Biochemist: The target is a PadR-like family transcriptional regulator from Actinomycetes.

Target sequence: MRGVLDPCVLALVERRESYGYELAQALDAAGLGPIQGGTLYPVLLRLQRTGLLTASWREGSAGPARKYYRLTATGAEKLRLTRADWREFTAGVAAVLGEGTTR

Starting minibinder: SSPAQDVKDELDMTLQEINFELEKAKNASPEFRRKLRRLIKMVEKLIKEFARLSAEAGEDVGELVRFYRRLLRQVKEKFKEVLEAFQ

Predicted starting complex, target first:
């Protein structure tokens, strides 16, 4: 897999700390879903293990406990680099596809 | 990462997956939600017990890891059964 989900998760967590179901809903709303927990949580674990995210559990008063993810400084740097790479890649694809070209 | 850390991470991930299904199921049958909550409590107990026992285990942690991997497989099988029963 190209790893498109990794930068999307990092970008969502950059906006605000988030937990898995909230991230899945945001990805789905952006047209990148639906995303199952079985797909999402291995990504979150990998990002946490590699130091791009940090996490803590919070107790739910009436619902399940939730693990909240935060972006680390390393994660922010990785996201910045990935955004630049993505801009370059997508500009190339658009040029080949003729995007933005008028008759 | 160590085998003990791998078990801890897998227990945490399994708990999060079941919690995900419970959040998704807020309008599902009470029976389905109750079965998911039962699994959550089981995994929470396993997480607490593993954390305590692995801290105490020293060189015996290998036996503990194997035991908890078996328990985790059983929980995952039950979780799958619950999901399939209510689809």
């Amino acid at each position: 897999m190209r790893g498109v989900l990794d930068p999307c998760v990092l970008a969502l967590v950059e906006r605000r700390e988030s937990y898995g179901y909230e991230l899945a809903q945001a990805l789905d709303a952006a047209g990148l879903g639906p995303i199952q927990g079985g797909t999402l949580y291995p990504v979150l674990l990998r990002l946490q293990r590699t130091g791009l995210l940090t996490a803590s559990w919070r107790e739910g008063s009436a619902g399940p406990a939730r693990k909240y993810y935060r972006l680390t400084a390393t994660g922010a740097e990785k996201l910045r680099l990935t955004r630049a790479d993505w801009r370059e890649f997508t500009a190339g694809v658009a040029a080949v596809l003729g995007e933005g070209t008028t008759r | 990462s160590s085998p003990a850390q791998d078990v801890k991470d897998e227990l945490d991930m399994t708990l999060q997956e079941i919690n995900f299904e419970l959040e998704k199921a807020k309008n599902a049958s009470p029976e389905f939600r109750r079965k998911l909550r039962r699994l959550i409590k089981m995994v929470e107990k396993l997480i607490k017990e593993f954390a305590r026992l692995s801290a105490e285990a020293g060189e015996d942690v290998g036996e503990l890891v194997r035991f908890y991997r078996r328990l985790l497989r059983q929980v995952k099988e039950k979780f799958k059964e619950v999901l399939e029963a209510f689809q």

Every structure and binding outcome here is predicted, not measured.

The first substitution is L15A, in binder helix 1, where leucine rests against target W57. What happens?

Structural biologist: The variant ranks worse. Alanine hardly reaches W57, so the leucine probably supplies useful hydrophobic contact with that ring.

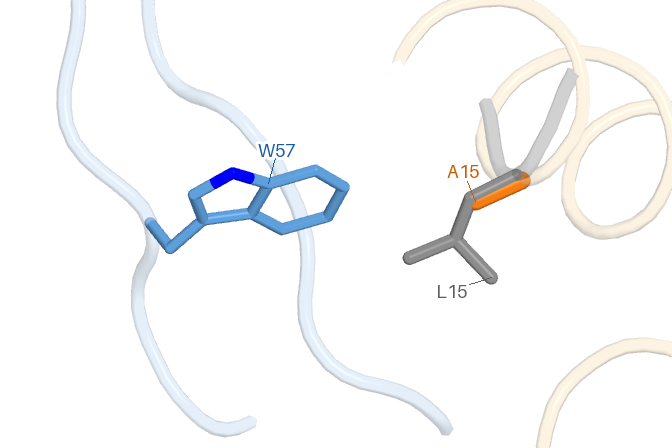
Binder L15A beside target W57, with the old side chain gray, the new one orange and target residues blue. The close-ups each come from a single predicted structure, whose polar contacts are dashed; the text counts only contacts that most of the models share.

Biochemist: Binder F20 nestles among target G20, Y21, A24, Q36, G37 and Y41. What about F20S?

Structural biologist: It is predicted to be strongly deleterious, and no reliable binding arrangement emerges. Small, polar serine presumably cannot fill the space between the target's glycines and tyrosines.

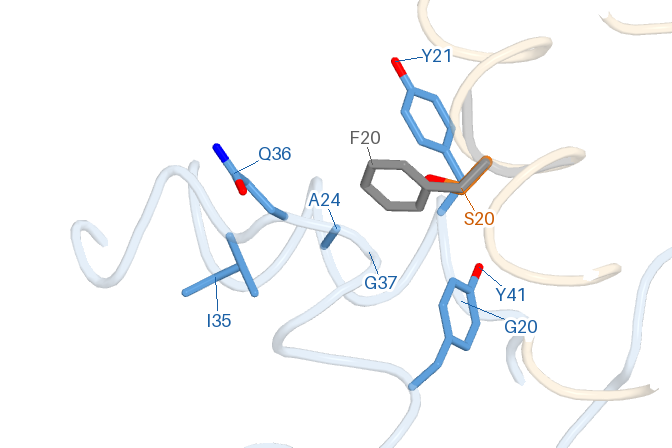
F20S laid onto the parent's pose, with target G20, Y21, A24, I35, Q36, G37 and Y41.

Biochemist: And M13W? This helix 1 methionine touches target Y41, P42 and L45.

Structural biologist: That ranks far worse, and the binder cannot be placed with confidence. A bulky, rigid ring probably does not fit where flexible methionine does.

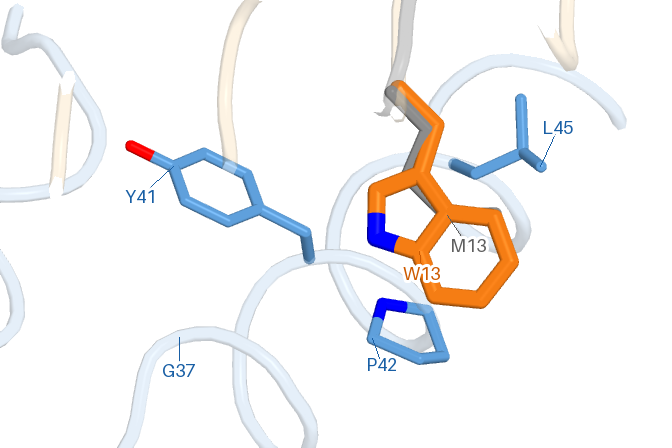
M13W with target G37, Y41, P42 and L45.

Biochemist: Binder E23 lies against target Y21 and P64 and forms a salt bridge with R66. How does E23R fare?

Structural biologist: It is expected to be a much weaker binder. Its placement is uncertain, but reversing the charge likely turns attraction to R66 into repulsion.

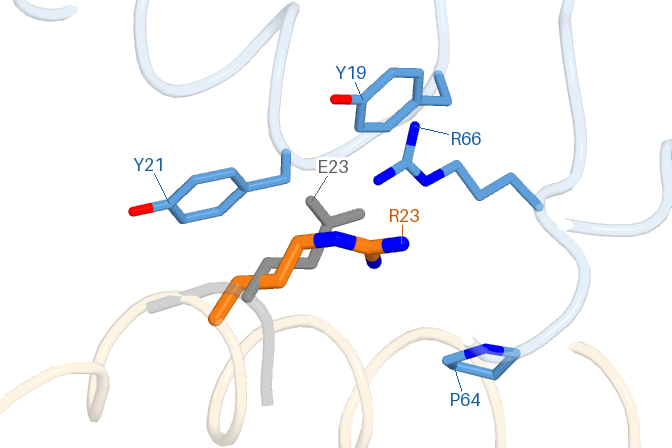
E23R with target Y19, Y21, P64 and R66.

Biochemist: Early in helix 1, D6 forms a salt bridge with target R49. What does D6Y do?

Structural biologist: It ranks better and becomes the parent sequence. Tyrosine only grazes R49, and binder E17 leaves target Y41. In binder helix 3, however, F67 gains contact with target W57 and A65, and R70 pairs with target E59. The benefit may come from this broader interface.

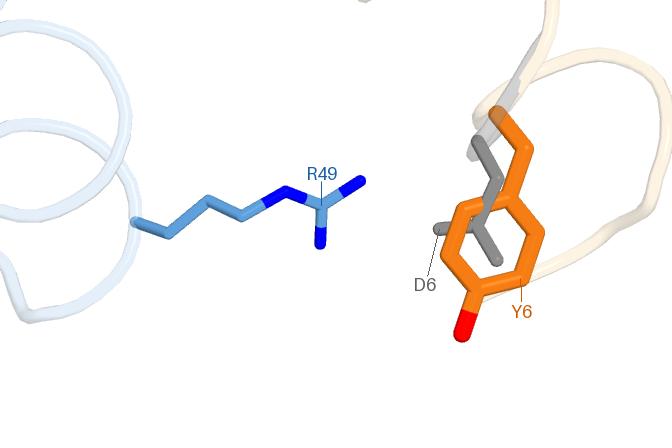
D6Y with target R49.

Biochemist: M42, in binder helix 2, has no consistent target contact. What about M42Q?

Structural biologist: The substitution is predicted to be beneficial, and joins D6Y in the parent sequence. Glutamine makes no consistent contact either, so direct interactions don't explain the gain.

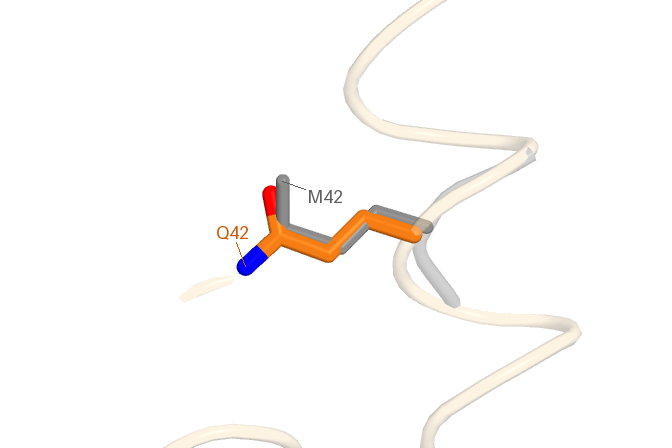
M42Q, with no target residue close enough to draw.

Biochemist: Binder Q16 sits against target Y41, W57 and K67, with a hydrogen bond to Y69 and a backbone hydrogen bond to Y41. What follows from Q16E?

Structural biologist: It is predicted to be neutral, so Q16 stays. Glutamate keeps those interactions, probably through its similar shape, although binder N19 loses contact with target P64.

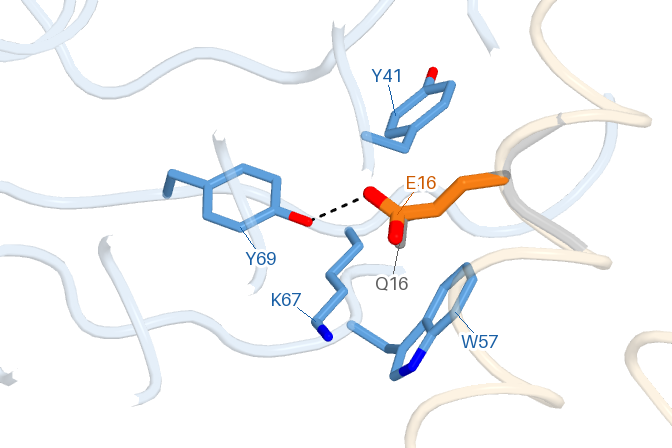
Q16E with target Y41, W57, K67 and Y69.

Biochemist: And V65I, at a helix 3 position without lasting target contact?

Structural biologist: It ranks about the same and isn't kept. Isoleucine also stays off the interface, which may explain why. Binder E17 loses its contacts with target G37 and G38, and binder K24 its hydrogen bond to target Q36, without evident cost.

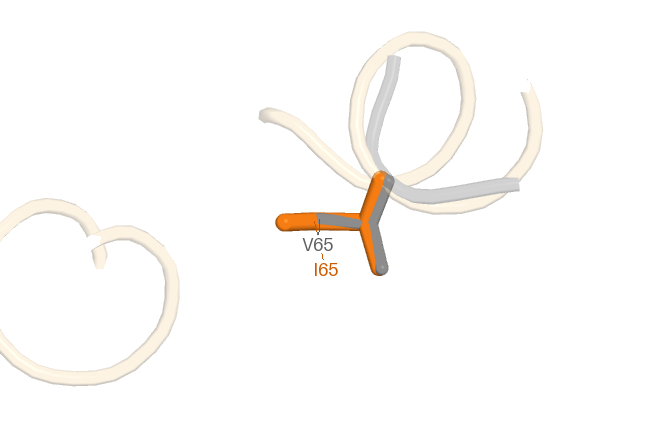
V65I, with no target residue close enough to draw.

Biochemist: A51 in binder helix 2 also lacks a regular target partner. How does A51E do?

Structural biologist: It is predicted to be harmless, and the parent sequence stands. The added charge finds no stable partner on the target, and binder E17 again loses the glycine contacts.

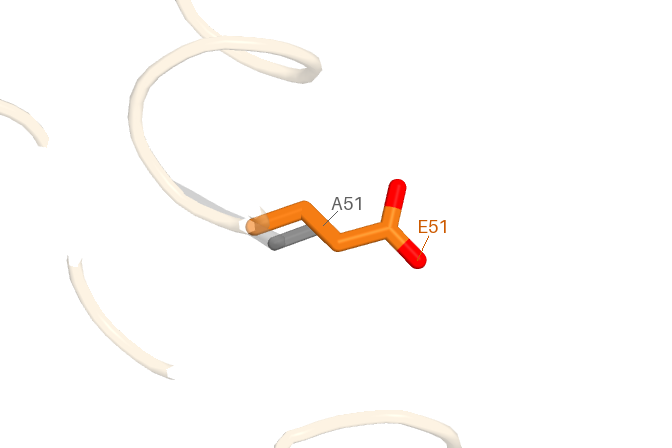
A51E, with no target residue close enough to draw.

Biochemist: In helix 3, V75 touches target P64. What about V75L?

Structural biologist: The ranking is essentially unchanged, so valine remains. Leucine still meets P64, suggesting either hydrophobic side chain serves. Binder N19 loses its P64 contact, and binder E17 its glycine contacts.

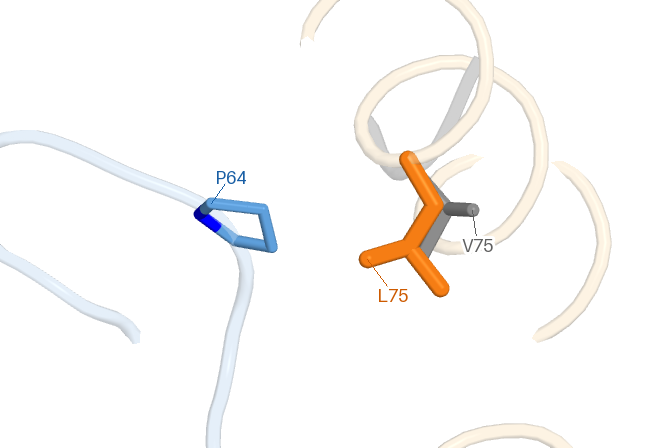
V75L with target P64.

Biochemist: Binder K24 leans on target Y21 and hydrogen-bonds to Q36. What happens with K24A?

Structural biologist: It is predicted to be neutral and isn't adopted. Alanine still touches Y21, while the Q36 bond and binder E17's glycine contacts disappear. Lysine's charged tip seems dispensable.

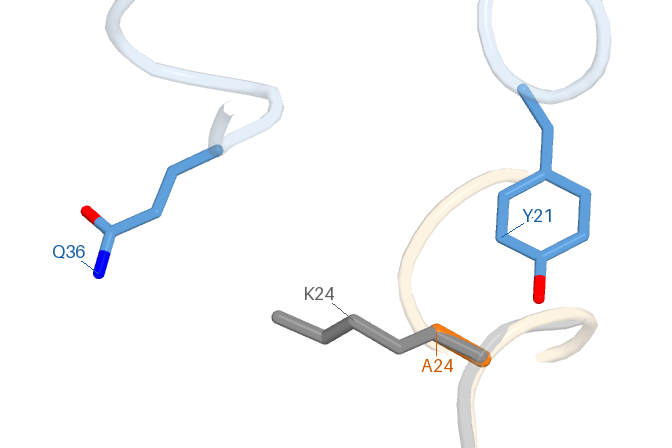
K24A with target Y21 and Q36.

Biochemist: Binder E17 itself contacts target G37 and hydrogen-bonds to the G38 backbone. How does E17D compare?

Structural biologist: It ranks level with the parent sequence, which is retained. The shorter aspartate only brushes target G37, G38 and Y41, and binder K24 loses its bond to target Q36. Glutamate's full reach appears unnecessary.

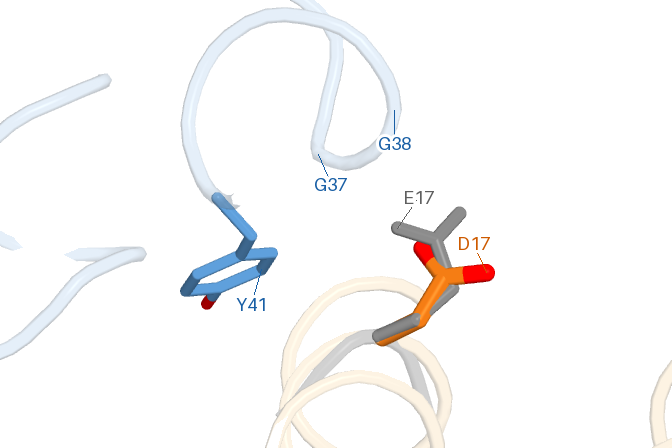
E17D with target G37, G38 and Y41.

Biochemist: Q74, in helix 3, touches target P64 and hydrogen-bonds to E59 and the A65 backbone. And Q74E?

Structural biologist: The prediction is neutral, so glutamine stays. Glutamate keeps the P64 and A65 interactions, perhaps enough to tolerate a like charge beside E59. Binder N19 loses its contact with P64.

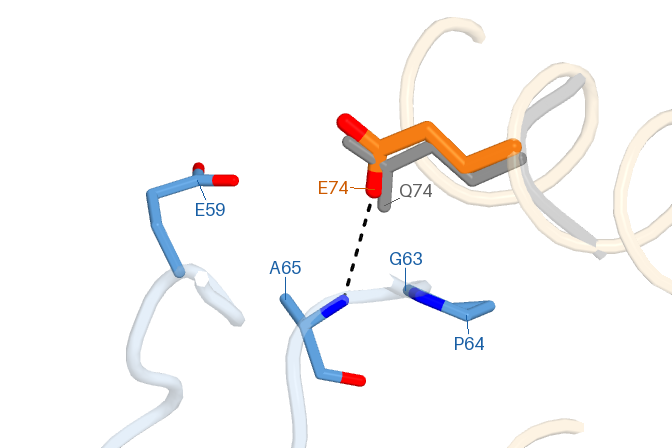
Q74E with target E59, G63, P64 and A65.

Biochemist: Nearby, binder L71 lies against target W57, P64 and A65. What does L71I do?

Structural biologist: It ranks about the same and isn't carried forward. Isoleucine keeps W57 and A65 but loses P64, while binder F67 gains contact with target E59, possibly compensating. Binder E17's glycine contacts and K24's hydrogen bond also drop out.

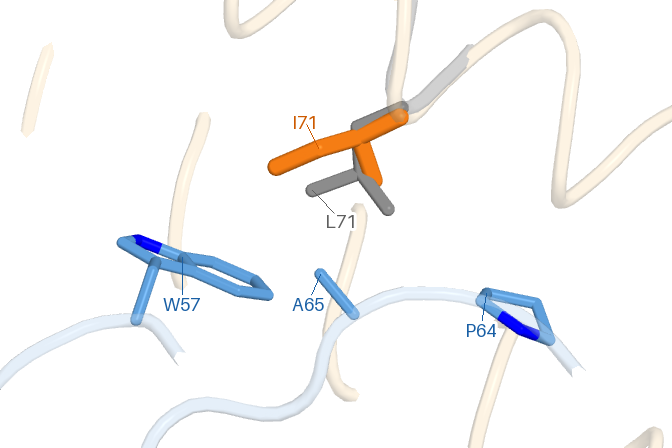
L71I with target W57, P64 and A65.

Biochemist: And L71S, replacing the same leucine?

Structural biologist: This too is predicted to be harmless, and leucine stays. Serine scarcely reaches target A65, binder Q74 loses its hydrogen bonds to target E59 and A65, and binder F67 again meets E59. This part of the interface seems forgiving.

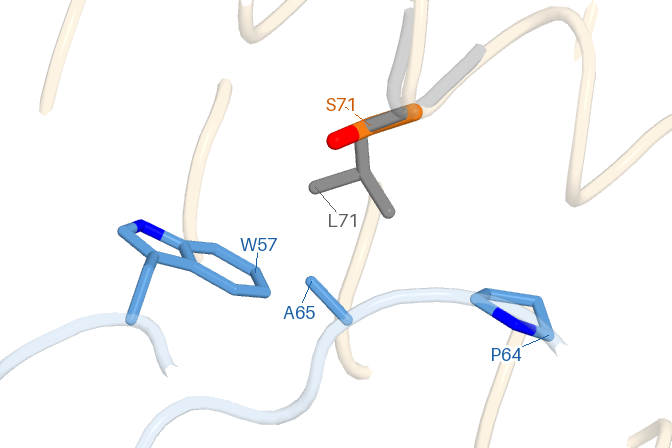
L71S with target W57, P64 and A65.

Biochemist: Back at binder E17, beside target G37 and G38, what about E17A?

Structural biologist: It is predicted to be very harmful and is dropped. Alanine touches target Y21 instead, binder F20 and K24 lose target Q36, and binder F67 loses target A65, suggesting a shifted binder. Losing the G38 bond alone can't explain this, since neutral variants lose it too. Because aspartate is tolerated, an acidic or polar group here may help maintain the orientation.

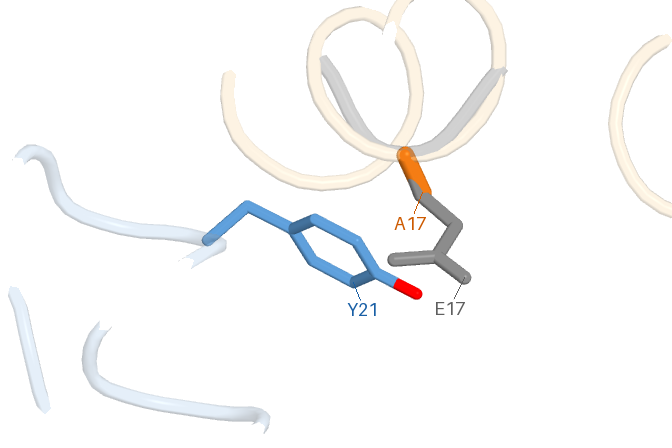
E17A with target Y21, the old binder laid onto the new pose.

Biochemist: What about K24V, replacing the lysine that meets target Y21 and Q36?

Structural biologist: It ranks alongside the parent sequence and isn't kept. Valine retains Y21 without the Q36 bond, and binder E17 loses contact with target G37. As with alanine, a small nonpolar contact seems sufficient.

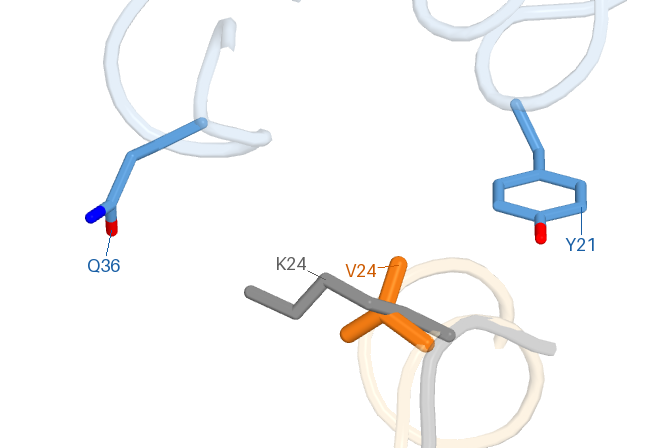
K24V with target Y21 and Q36.

Biochemist: Which design is best overall?

Structural biologist: The one carrying D6Y and M42Q. It ranks far better than the start, with a confidently predicted interface.

Its sequence: SSPAQYVKDELDMTLQEINFELEKAKNASPEFRRKLRRLIKQVEKLIKEFARLSAEAGEDVGELVRFYRRLLRQVKEKFKEVLEAFQ

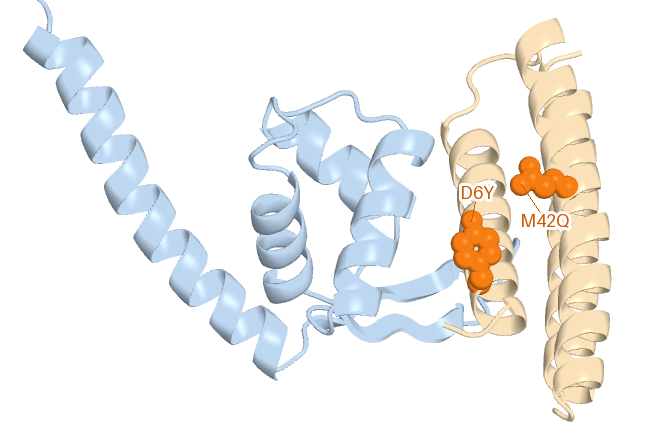
The final complex, with the target pale blue, the binder pale orange and the D6Y and M42Q side chains as orange spheres.

Biochemist: So what does this target want from a binder?

Structural biologist: The predictions favor a hydrophobic face on helix 1: flexible M13 against target Y41 and L45, L15 against target W57, and aromatic F20 between target Y21 and Y41. Acidic residues surround it, with binder D9, D12 and E23 pairing with target R49, K67 and R66, respectively, though only E23 is probed by substitution. Position 17 accepts glutamate or aspartate. Binder Y6 and Q42 are favored too, apparently indirectly.

Helix 3 adds contacts around target W57, E59, P64 and A65, with some freedom at binder positions 71, 74 and 75, as there is at 16 and 24 in helix 1. The predictions argue against shrinking binder L15 or F20, or placing tryptophan at 13, alanine at 17 or a positive charge at 23.